# Antibody Fv substitutions against a glyoxalase-family protein

The target is a glyoxalase/bleomycin resistance/dioxygenase family protein from Gammaproteobacteria.

Target sequence: MDIQNQGIILNVFNFDKCVSFYKTVFNLPEMFTKIDGDFKLTCLEFGSSYLMLETGGVASESEKDISQNPTILRFNVASIQKALEHICKFDSNAKIIENDWGSIIRVIDPDGNPISIRDNSGFQRQMKI

The binder is an antibody Fv with heavy and light variable domains.

Starting sequence: VH: QVQLVQSGAEVKKPGASVKVSCKASGYTRISNDIHWVRQAPGQGLEWVGWIWMNYRLAFYAQKFRGRVTMTRDTSISTAYMELSRLRSDDTAVYYCARDYVTPKGVTDAFDPWGRGTLVTVSS VL: QAVLTQPPSVSGAPGQRVTISCTGSSSKIGDDYSVHWYQQLPGTAPKLLIYENNKRPSGVPDRFSGSKSGTSASLAITGLQAEDEADYYCQSFVYSQSASVFGGGTQLTVL

Here is the predicted structure of the unmutated complex.
Amino acid sequence: MDIQNQGIILNVFNFDKCVSFYKTVFNLPEMFTKIDGDFKLTCLEFGSSYLMLETGGVASESEKDISQNPTILRFNVASIQKALEHICKFDSNAKIIENDWGSIIRVIDPDGNPISIRDNSGFQRQMKI
Amino acid sequence: QVQLVQSGAEVKKPGASVKVSCKASGYTRISNDIHWVRQAPGQGLEWVGWIWMNYRLAFYAQKFRGRVTMTRDTSISTAYMELSRLRSDDTAVYYCARDYVTPKGVTDAFDPWGRGTLVTVSS
Amino acid sequence: QAVLTQPPSVSGAPGQRVTISCTGSSSKIGDDYSVHWYQQLPGTAPKLLIYENNKRPSGVPDRFSGSKSGTSASLAITGLQAEDEADYYCQSFVYSQSASVFGGGTQLTVL
């Protein structure tokens, strides 16, 4: 099998807000949108990959737990401090969580899906044994 | 039932600012945004922008960028629209509205609507 | 900038069928977006009549129906009644701009 690309399909309940959220908060460019009756999808650039948002998901009033969503989207960033400044424009309670392996910021999308923003330098160090 | 309660009518002079409020019964993660739509006398509906109650995110129609600011106070479940440097052609009824929600998802249609706030700009 | 075009007016006699068109400014906008319809009675807020091209909210009579083909959407009213005399608006959400747009409105007169 010769894998030529990879991506993530995220099924969403609040389609318009989730599309707008990932485009605005994470600056993911839109590749295309398709609508077929009740079915909607928007494909966003996701580094060298893609993030495809599709209707048919569920929302939670709080952050989804592992039984609702076992997947966490991760964005590695050059500066966790600049990412915090950016995220605080939208969520004033955002904070850096320090760990011995690196720093993260937790974000929740409009459906309650967890997102992790990570310092890339910490990831690079973790890969070097 | 979700109801949208808007602030009362306003009379302003050109060059002033106006701030209209919209209080909703209950914001949730699923239903937490407010759209603003205006209608000048004898004219059609014109979308002004929308704001999210859970995030400090607002999107404005291009025509209003630089003059409109949308804010919210989550402690009292209230959204605000402020329009600055008022002109006589800003005279309109300003509605707030929310996305229509179904069991299968949130649509980009509007239901319910507030009753509207008349803003009159006259010298 | 996305534009939705409606005829400024339509008319019909009681009991007749009328249609109101809503056309997008480009084939991509018309093909890629859902169309919603609102009724506005004089002095009142708009009321959602049809959503996602052809669906009716609870409480909307089935004599109101919607359809969409290519870049054009249509609202149909059968069994026209005097209380149907109102302004009608179409609306879509433009995903590339995170913005909604309304058509110019159509004044329905019942003869």
């Amino acid at each position: 099998m010769d894998i030529q690309n990879q991506g993530i399909i995220l099924n969403v309940f609040n389609f318009d807000k989730c599309v707008s959220f990932y485009k605005t908060v994470f600056n993911l460019p839109e590749m295309f949108t398709k609508i077929d009756g009740d079915f909607k999808l928007t494909c966003l650039e996701f580094g060298s990959s893609y993030l495809m948002l599709e209707t048919g998901g569920v929302a939670s009033e709080s952050e989804k737990d592992i039984s609702q969503n076992p997947t966490i989207l991760r964005f590695n960033v050059a500066s966790i401090q600049k990412a915090l400044e950016h995220i605080c424009k939208f969520d004033s309670n955002a904070k850096i969580i320090e760990n011995d392996w690196g720093s993260i910021i937790r974000v929740i999308d409009p459906d309650g899906n967890p997102i992790s923003i990570r310092d890339n330098s910490g990831f690079q160090r973790q890969m070097k044994i | 039932q979700v109801q949208l309660v808007q602030s009362g009518a306003e009379v302003k002079k050109p060059g002033a600012s106006v701030k209209v409020s919209c209080k909703a019964s209950g914001y949730t993660r699923i239903s937490n945004d407010i759209h603003w739509v205006r209608q000048a006398p004898g004219q059609g509906l014109e979308w002004v922008g929308w704001i999210w109650m859970n995030y400090r995110l607002a999107f404005y129609a291009q025509k209003f960028r630089g003059r409109v600011t949308m804010t919210r106070d989550t402690s009292i479940s209230t959204a605000y629209m402020e329009l600055s440097r008022l002109r006589s052609d800003d005279t309109a009824v300003y509605y707030c509205a929310r996305d229509y929600v179904t069991p299968k998802g949130v649509t980009d249609a509007f239901d319910p609507w507030g009753r509207g706030t008349l803003v009159t700009v006259s010298s | 900038q996305a534009v939705l075009t409606q005829p400024p007016s339509v008319s019909g006699a009681p009991g007749q069928r009328v249609t109101i068109s809503c056309t997008g400014s480009s084939s991509k906008i018309g093909d890629d977006y859902s169309v919603h319809w609102y009724q506005q009675l004089p002095g009142t807020a708009p009321k959602l009549l049809i959503y996602e091209n052809n669906k009716r909210p609870s409480g909307v009579p089935d004599r109101f129906s919607g359809s969409k083909s290519g870049t054009s959407a249509s609202l149909a009213i059968t069994g026209l009644q005097a209380e149907d005399e109102a302004d009608y608006y179409c609306q879509s959400f433009v995903y590339s701009q995170s913005a909604s747009v309304f058509g110019g409105g159509t004044q329905l007169t019942v003869l």

The site takes in a target helix carrying D16, K17, S20 and F21, together with neighbouring F13 and N14. The heavy chain also reaches target E61, F90 and P110, while the light chain faces target I35, D38 and K40. Numbering is sequential along each chain and follows no antibody scheme.

Every structure and binding outcome here comes from computation, not measurement. Each variant is made from the working design, the best so far, and compared with it.

## 1. Heavy L57F and light F93M

Heavy L57 in CDR-H2 rests against target F90, and light F93 in CDR-L3 against target D16. Heavy L57F with light F93M yields a binder predicted to grip the target far less firmly than the starting design. No reliable pose emerges, so contacts cannot explain the loss, and neither substitution is kept.

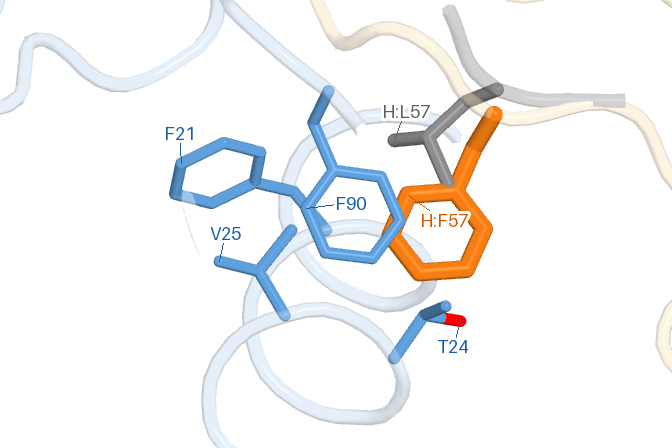
Heavy L57F near target F21, T24 and F90, with the old side chain in gray, the new one in orange and target residues in blue. Dashes in these pictures mark polar contacts in a single prediction; the text follows the consensus of the predictions, so the two can differ.

## 2. Heavy R29Y and light S98Y

Heavy R29 in CDR-H1 touches target E61 and makes a backbone hydrogen bond to it, while light S98 in CDR-L3 hydrogen-bonds to target S20. With tyrosine at both positions, the variant is predicted to bind much more weakly than the working design and is dropped. Its placement is uncertain. Either ring might crowd a polar contact, but their effects cannot be separated.

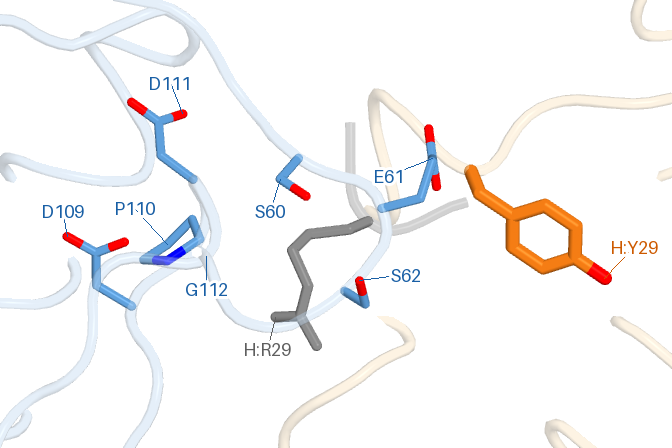
Heavy R29Y beside target S60, E61, D109 and P110.

## 3. Heavy L57M and heavy V106W

Heavy L57 contacts target F90. Heavy V106 in CDR-H3 lies against target F13 and N14, sharing a backbone hydrogen bond with F13. Together, L57M and V106W are expected to weaken binding sharply, and the working design stands. The complex has no dependable geometry, though tryptophan may be too large where the two backbones meet.

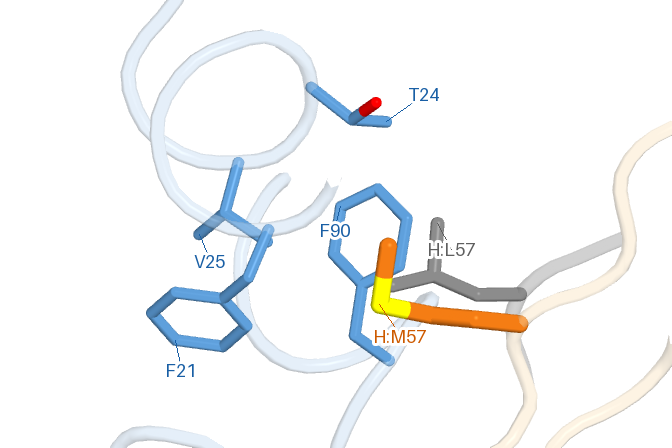
Heavy L57M near target F21, T24, V25 and F90.

## 4. Heavy G105R

Heavy G105 in CDR-H3 only grazes target F13. G105R raises the predicted affinity and enters the working design. The arginine lies against target D38 and forms a salt bridge with it. The gain probably comes from a long, positive side chain reaching an acid that glycine cannot engage.

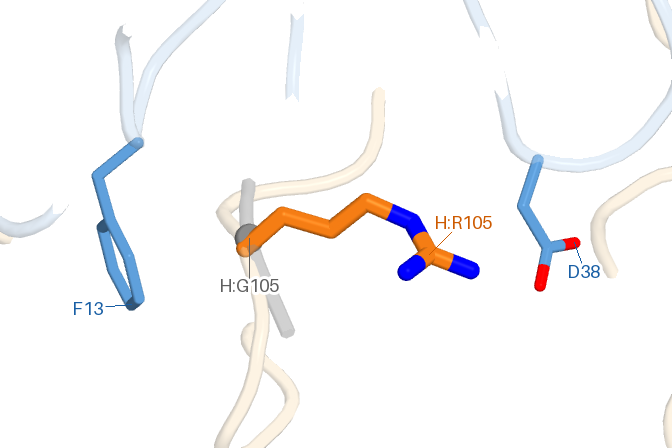
Heavy G105R with target F13 and D38.

## 5. Heavy N32W and light S98T

Heavy N32 in CDR-H1 hydrogen-bonds to target K17, as light S98 does to target S20. The variant carrying heavy N32W and light S98T is modelled to bind less tightly than the working design and is set aside.

The tryptophan makes a backbone hydrogen bond to target K17, but the threonine hardly meets S20, and light Y95 loses its packing against target I35. Threonine retains a hydroxyl, so its extra methyl may spoil the bonding geometry, although the tryptophan could also contribute.

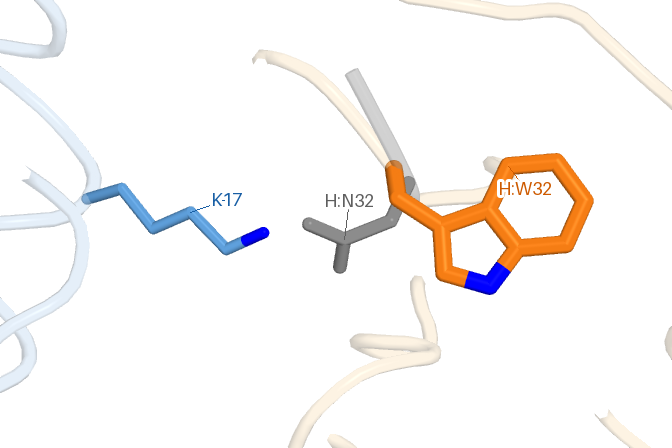
Heavy N32W beside target K17.

## 6. Heavy W52E

Heavy W52 in CDR-H2 covers target K17, S20 and F21. In predicted binding, the W52E variant falls far short of the working design and is discarded. No trustworthy pose is found. Glutamate could in principle pair with K17, but that apparently does not make up for removing a broad aromatic surface.

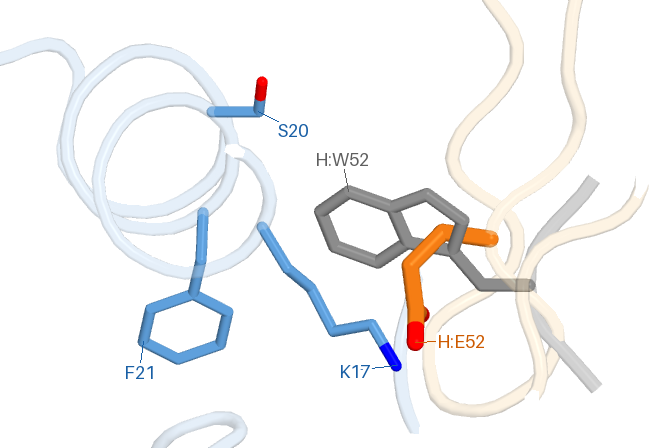
Heavy W52E with target K17, S20 and F21.

## 7. Heavy W52F and heavy D99E

Heavy W52 still covers target K17, S20 and F21, while heavy D99 in CDR-H3 has no consistent partner on the target. W52F with D99E yields a binder predicted to grip more firmly than the working design, and both are carried forward.

The phenylalanine keeps only the K17 contact, and the glutamate forms a salt bridge to that lysine despite lying near acidic target D16. Heavy W50 gains packing against target D16 and S20, and heavy I30 gains a backbone hydrogen bond to target N14. Heavy N32 loses its hydrogen bond to K17, and heavy D108 no longer sits against D16. Glutamate's extra methylene plausibly supplies the reach, while the smaller ring may let neighbours settle, but neither effect is isolated.

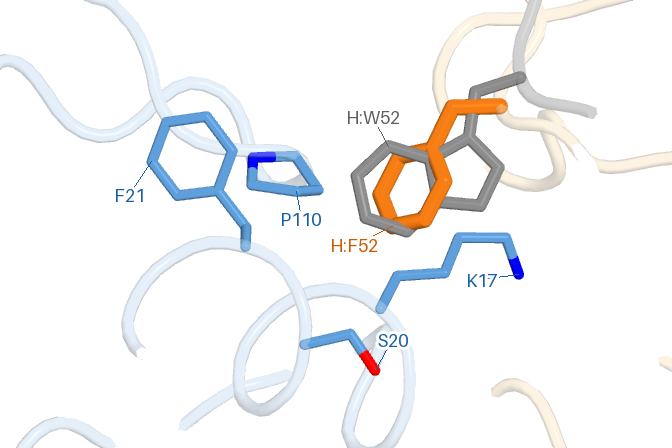
Heavy W52F with target K17, S20, F21 and P110.

## 8. Heavy D33W and light K55Y

Heavy D33 in CDR-H1 forms a salt bridge with target K17, and light K55 in CDR-L2 forms one with target D38. Against the working design, the variant with heavy D33W and light K55Y has far weaker computed binding and is not kept. It has no convincing bound arrangement. Replacing two complementary charges with bulky neutral rings is a likely cause.

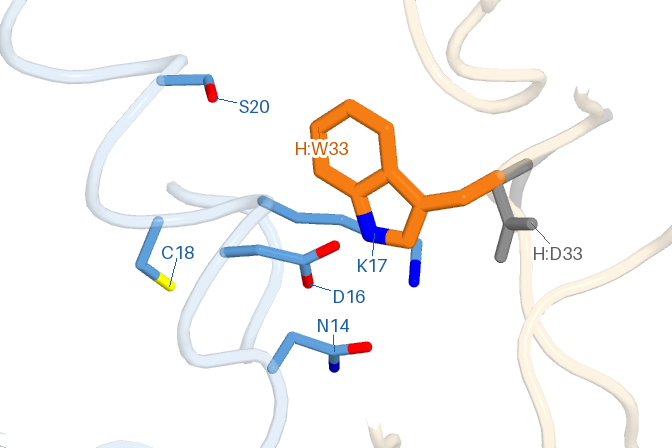
Heavy D33W near target N14, D16, K17 and S20.

## 9. Heavy D108L and light D32S

Heavy D108 in CDR-H3 makes a salt bridge to target K40, and light D32 in CDR-L1 leans on target K34 and I35. Heavy D108L with light D32S is expected to weaken binding greatly, so the working design is unchanged.

The leucine touches target D16 but cannot pair with K40, and the serine only brushes I35. Heavy W50 also loses its packing against D16 and S20. These losses seem to outweigh new hydrogen bonds from heavy R29 to the target D109 backbone and from light Y95 to target D16.

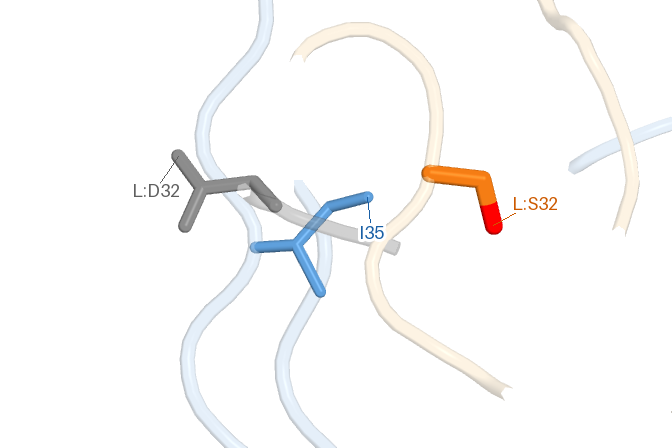
Light D32S beside target I35.

## 10. Heavy V106A and light Q97L

Heavy V106 contacts target F13 and N14, whereas light Q97 in CDR-L3 makes no lasting contact. Heavy V106A with light Q97L raises the predicted affinity, and both join the working design.

Alanine preserves the packing and the backbone hydrogen bond to F13, and the leucine likewise finds no steady partner. Heavy F52 picks up target P110, while heavy I30 loses its bond to target N14 and heavy W50 its contact with target D16. These shifts do not clearly explain the gain.

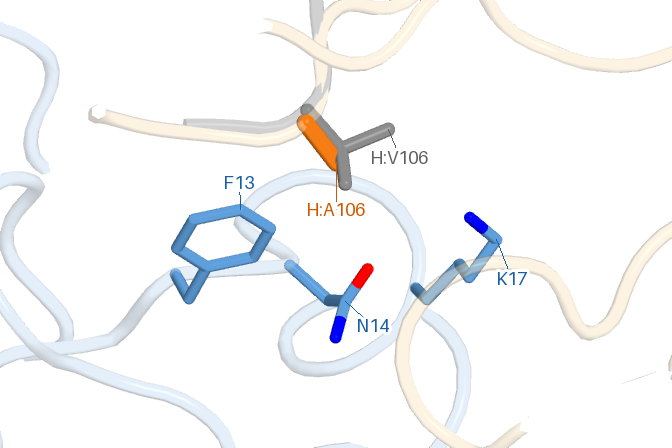
Heavy V106A with target F13, N14 and K17.

## 11. Heavy T102I and light S98R

Heavy T102 in CDR-H3 skims target F13, and light S98 hydrogen-bonds to target S20. The variant with heavy T102I and light S98R is predicted to bind much less tightly than the working design and is dropped.

The isoleucine remains marginal. The arginine lies along target V19 and S20 and forms a salt bridge with target E30, but it gives up the hydrogen bond and approaches positive target K23. Heavy R29 also loses target E61, and heavy F52 loses target P110. Repulsion and lost contacts may cost more than the new bridge returns.

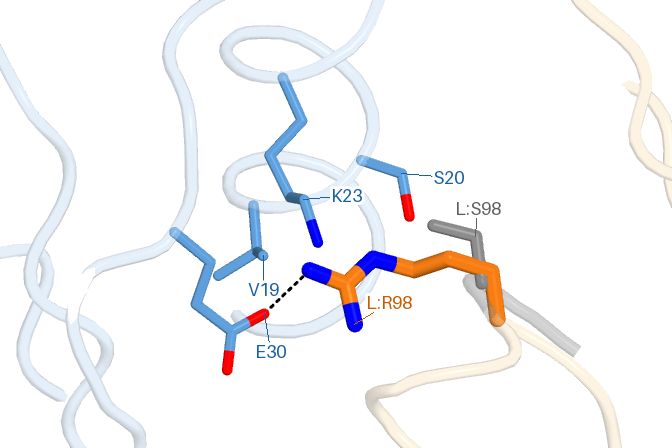
Light S98R among target V19, S20, K23 and E30.

## 12. Heavy D108Y and light S98Q

Heavy D108 touches target D16 and pairs with target K40, while light S98 bonds to target S20. With heavy D108Y and light S98Q, modelled binding trails the working design by a wide margin, and neither is retained. The pose is unresolved. Tyrosine removes the charge that K40 pairs with, and glutamine may be too long to reproduce serine's bond.

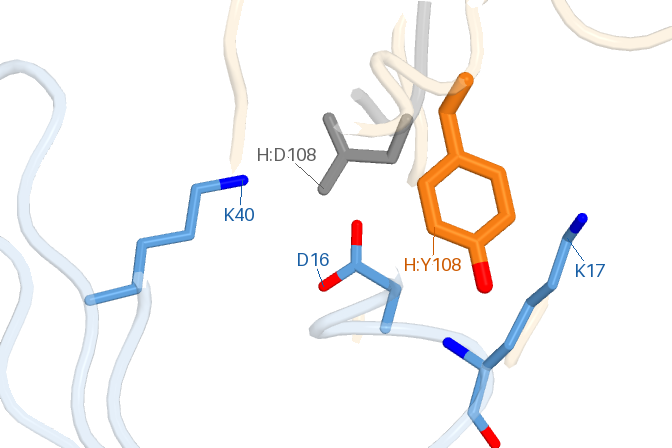
Heavy D108Y near target D16, K17 and K40.

## 13. Heavy Y55W and heavy L57R

In CDR-H2, heavy Y55 nestles against target F21 and P110 and hydrogen-bonds to the backbone of target I108 and D109. Heavy L57 contacts target T24 and F90. Y55W with L57R yields a binder predicted to hold the target less firmly than the working design, which stays in place.

The pose shifts. The tryptophan meets target F21, F90, D91 and I108, keeping the hydrogen bond to I108 alone, and the arginine moves to target S92. CDR-H3 gains contacts with target D38 and G56, but heavy D33 loses its bridge to K17 and heavy R29 its backbone bond to E61. The larger side chains may displace the Fv from a better fit.

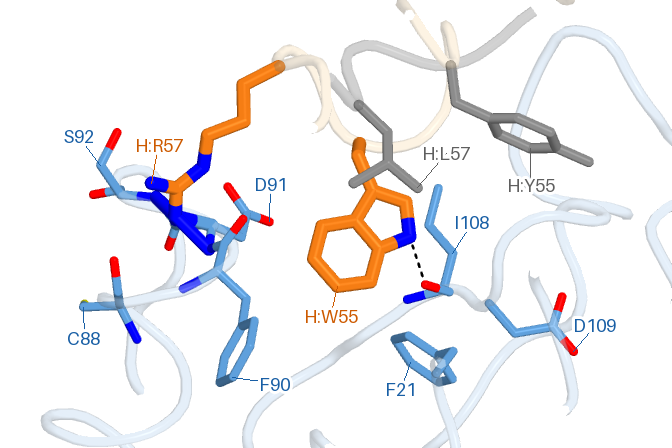
Heavy Y55W and L57R with target F21, F90, D91, S92, I108 and D109.

## 14. Heavy D108Y and light S98G

Heavy D108 again starts against target D16 and K40, and light S98 against target S20. Compared with the working design, the variant with heavy D108Y and light S98G is predicted to bind far more weakly and is set aside. It cannot be placed reliably. Losing both the carboxylate and the serine hydroxyl is a plausible reason. The resemblance to variant 12 casts suspicion on D108Y, but light S98 changes in both.

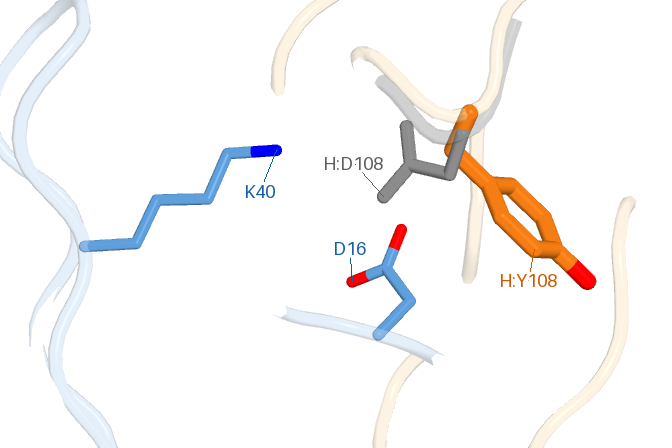
Heavy D108Y with target D16 and K40.

## The resulting design

Variant 10 is the best overall, with far better predicted binding than the start. It carries heavy W52F, D99E, G105R and V106A, plus light Q97L.

Final sequence: VH: QVQLVQSGAEVKKPGASVKVSCKASGYTRISNDIHWVRQAPGQGLEWVGWIFMNYRLAFYAQKFRGRVTMTRDTSISTAYMELSRLRSDDTAVYYCAREYVTPKRATDAFDPWGRGTLVTVSS VL: QAVLTQPPSVSGAPGQRVTISCTGSSSKIGDDYSVHWYQQLPGTAPKLLIYENNKRPSGVPDRFSGSKSGTSASLAITGLQAEDEADYYCQSFVYSLSASVFGGGTQLTVL

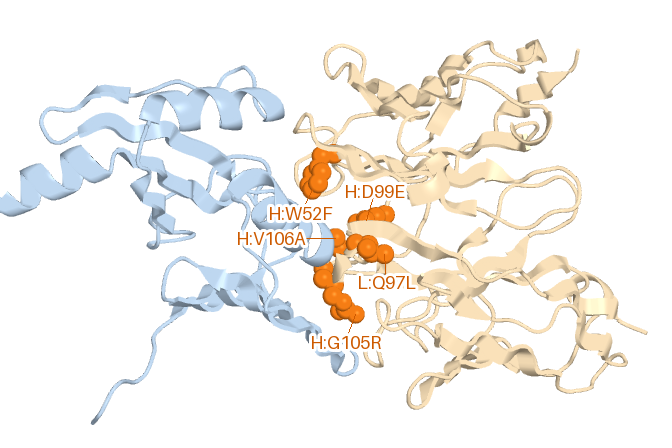
The whole final complex, with the target in pale blue, the binder in pale orange and side chains that differ from the start as orange spheres.

## What this target wants from a binder

The predictions favor complementary charges. Acidic heavy D33 and E99 meet target K17, acidic heavy D108 and light E52 meet target K40, and basic heavy R105 and light K55 meet target D38. Only the benefit of R105 is isolated.

They also favor aromatic and nonpolar packing around the helix, through heavy W50, F52, Y55, L57 and F59 and light F93 and Y95. Heavy R29 holds the edge near target E61 and P110. Small residues suit the close approaches: alanine at heavy 106 preserves the backbone bond to target F13, and serine at light 98 bonds to target S20.

The predictions argue against an acid at heavy 52, against trading salt-bridging residues for neutral bulk, and against enlarging heavy 106. Every variant replacing heavy L57 or light S98 also fares worse. Apart from heavy W52E, these cautions rest on paired substitutions, so each position's own share remains uncertain.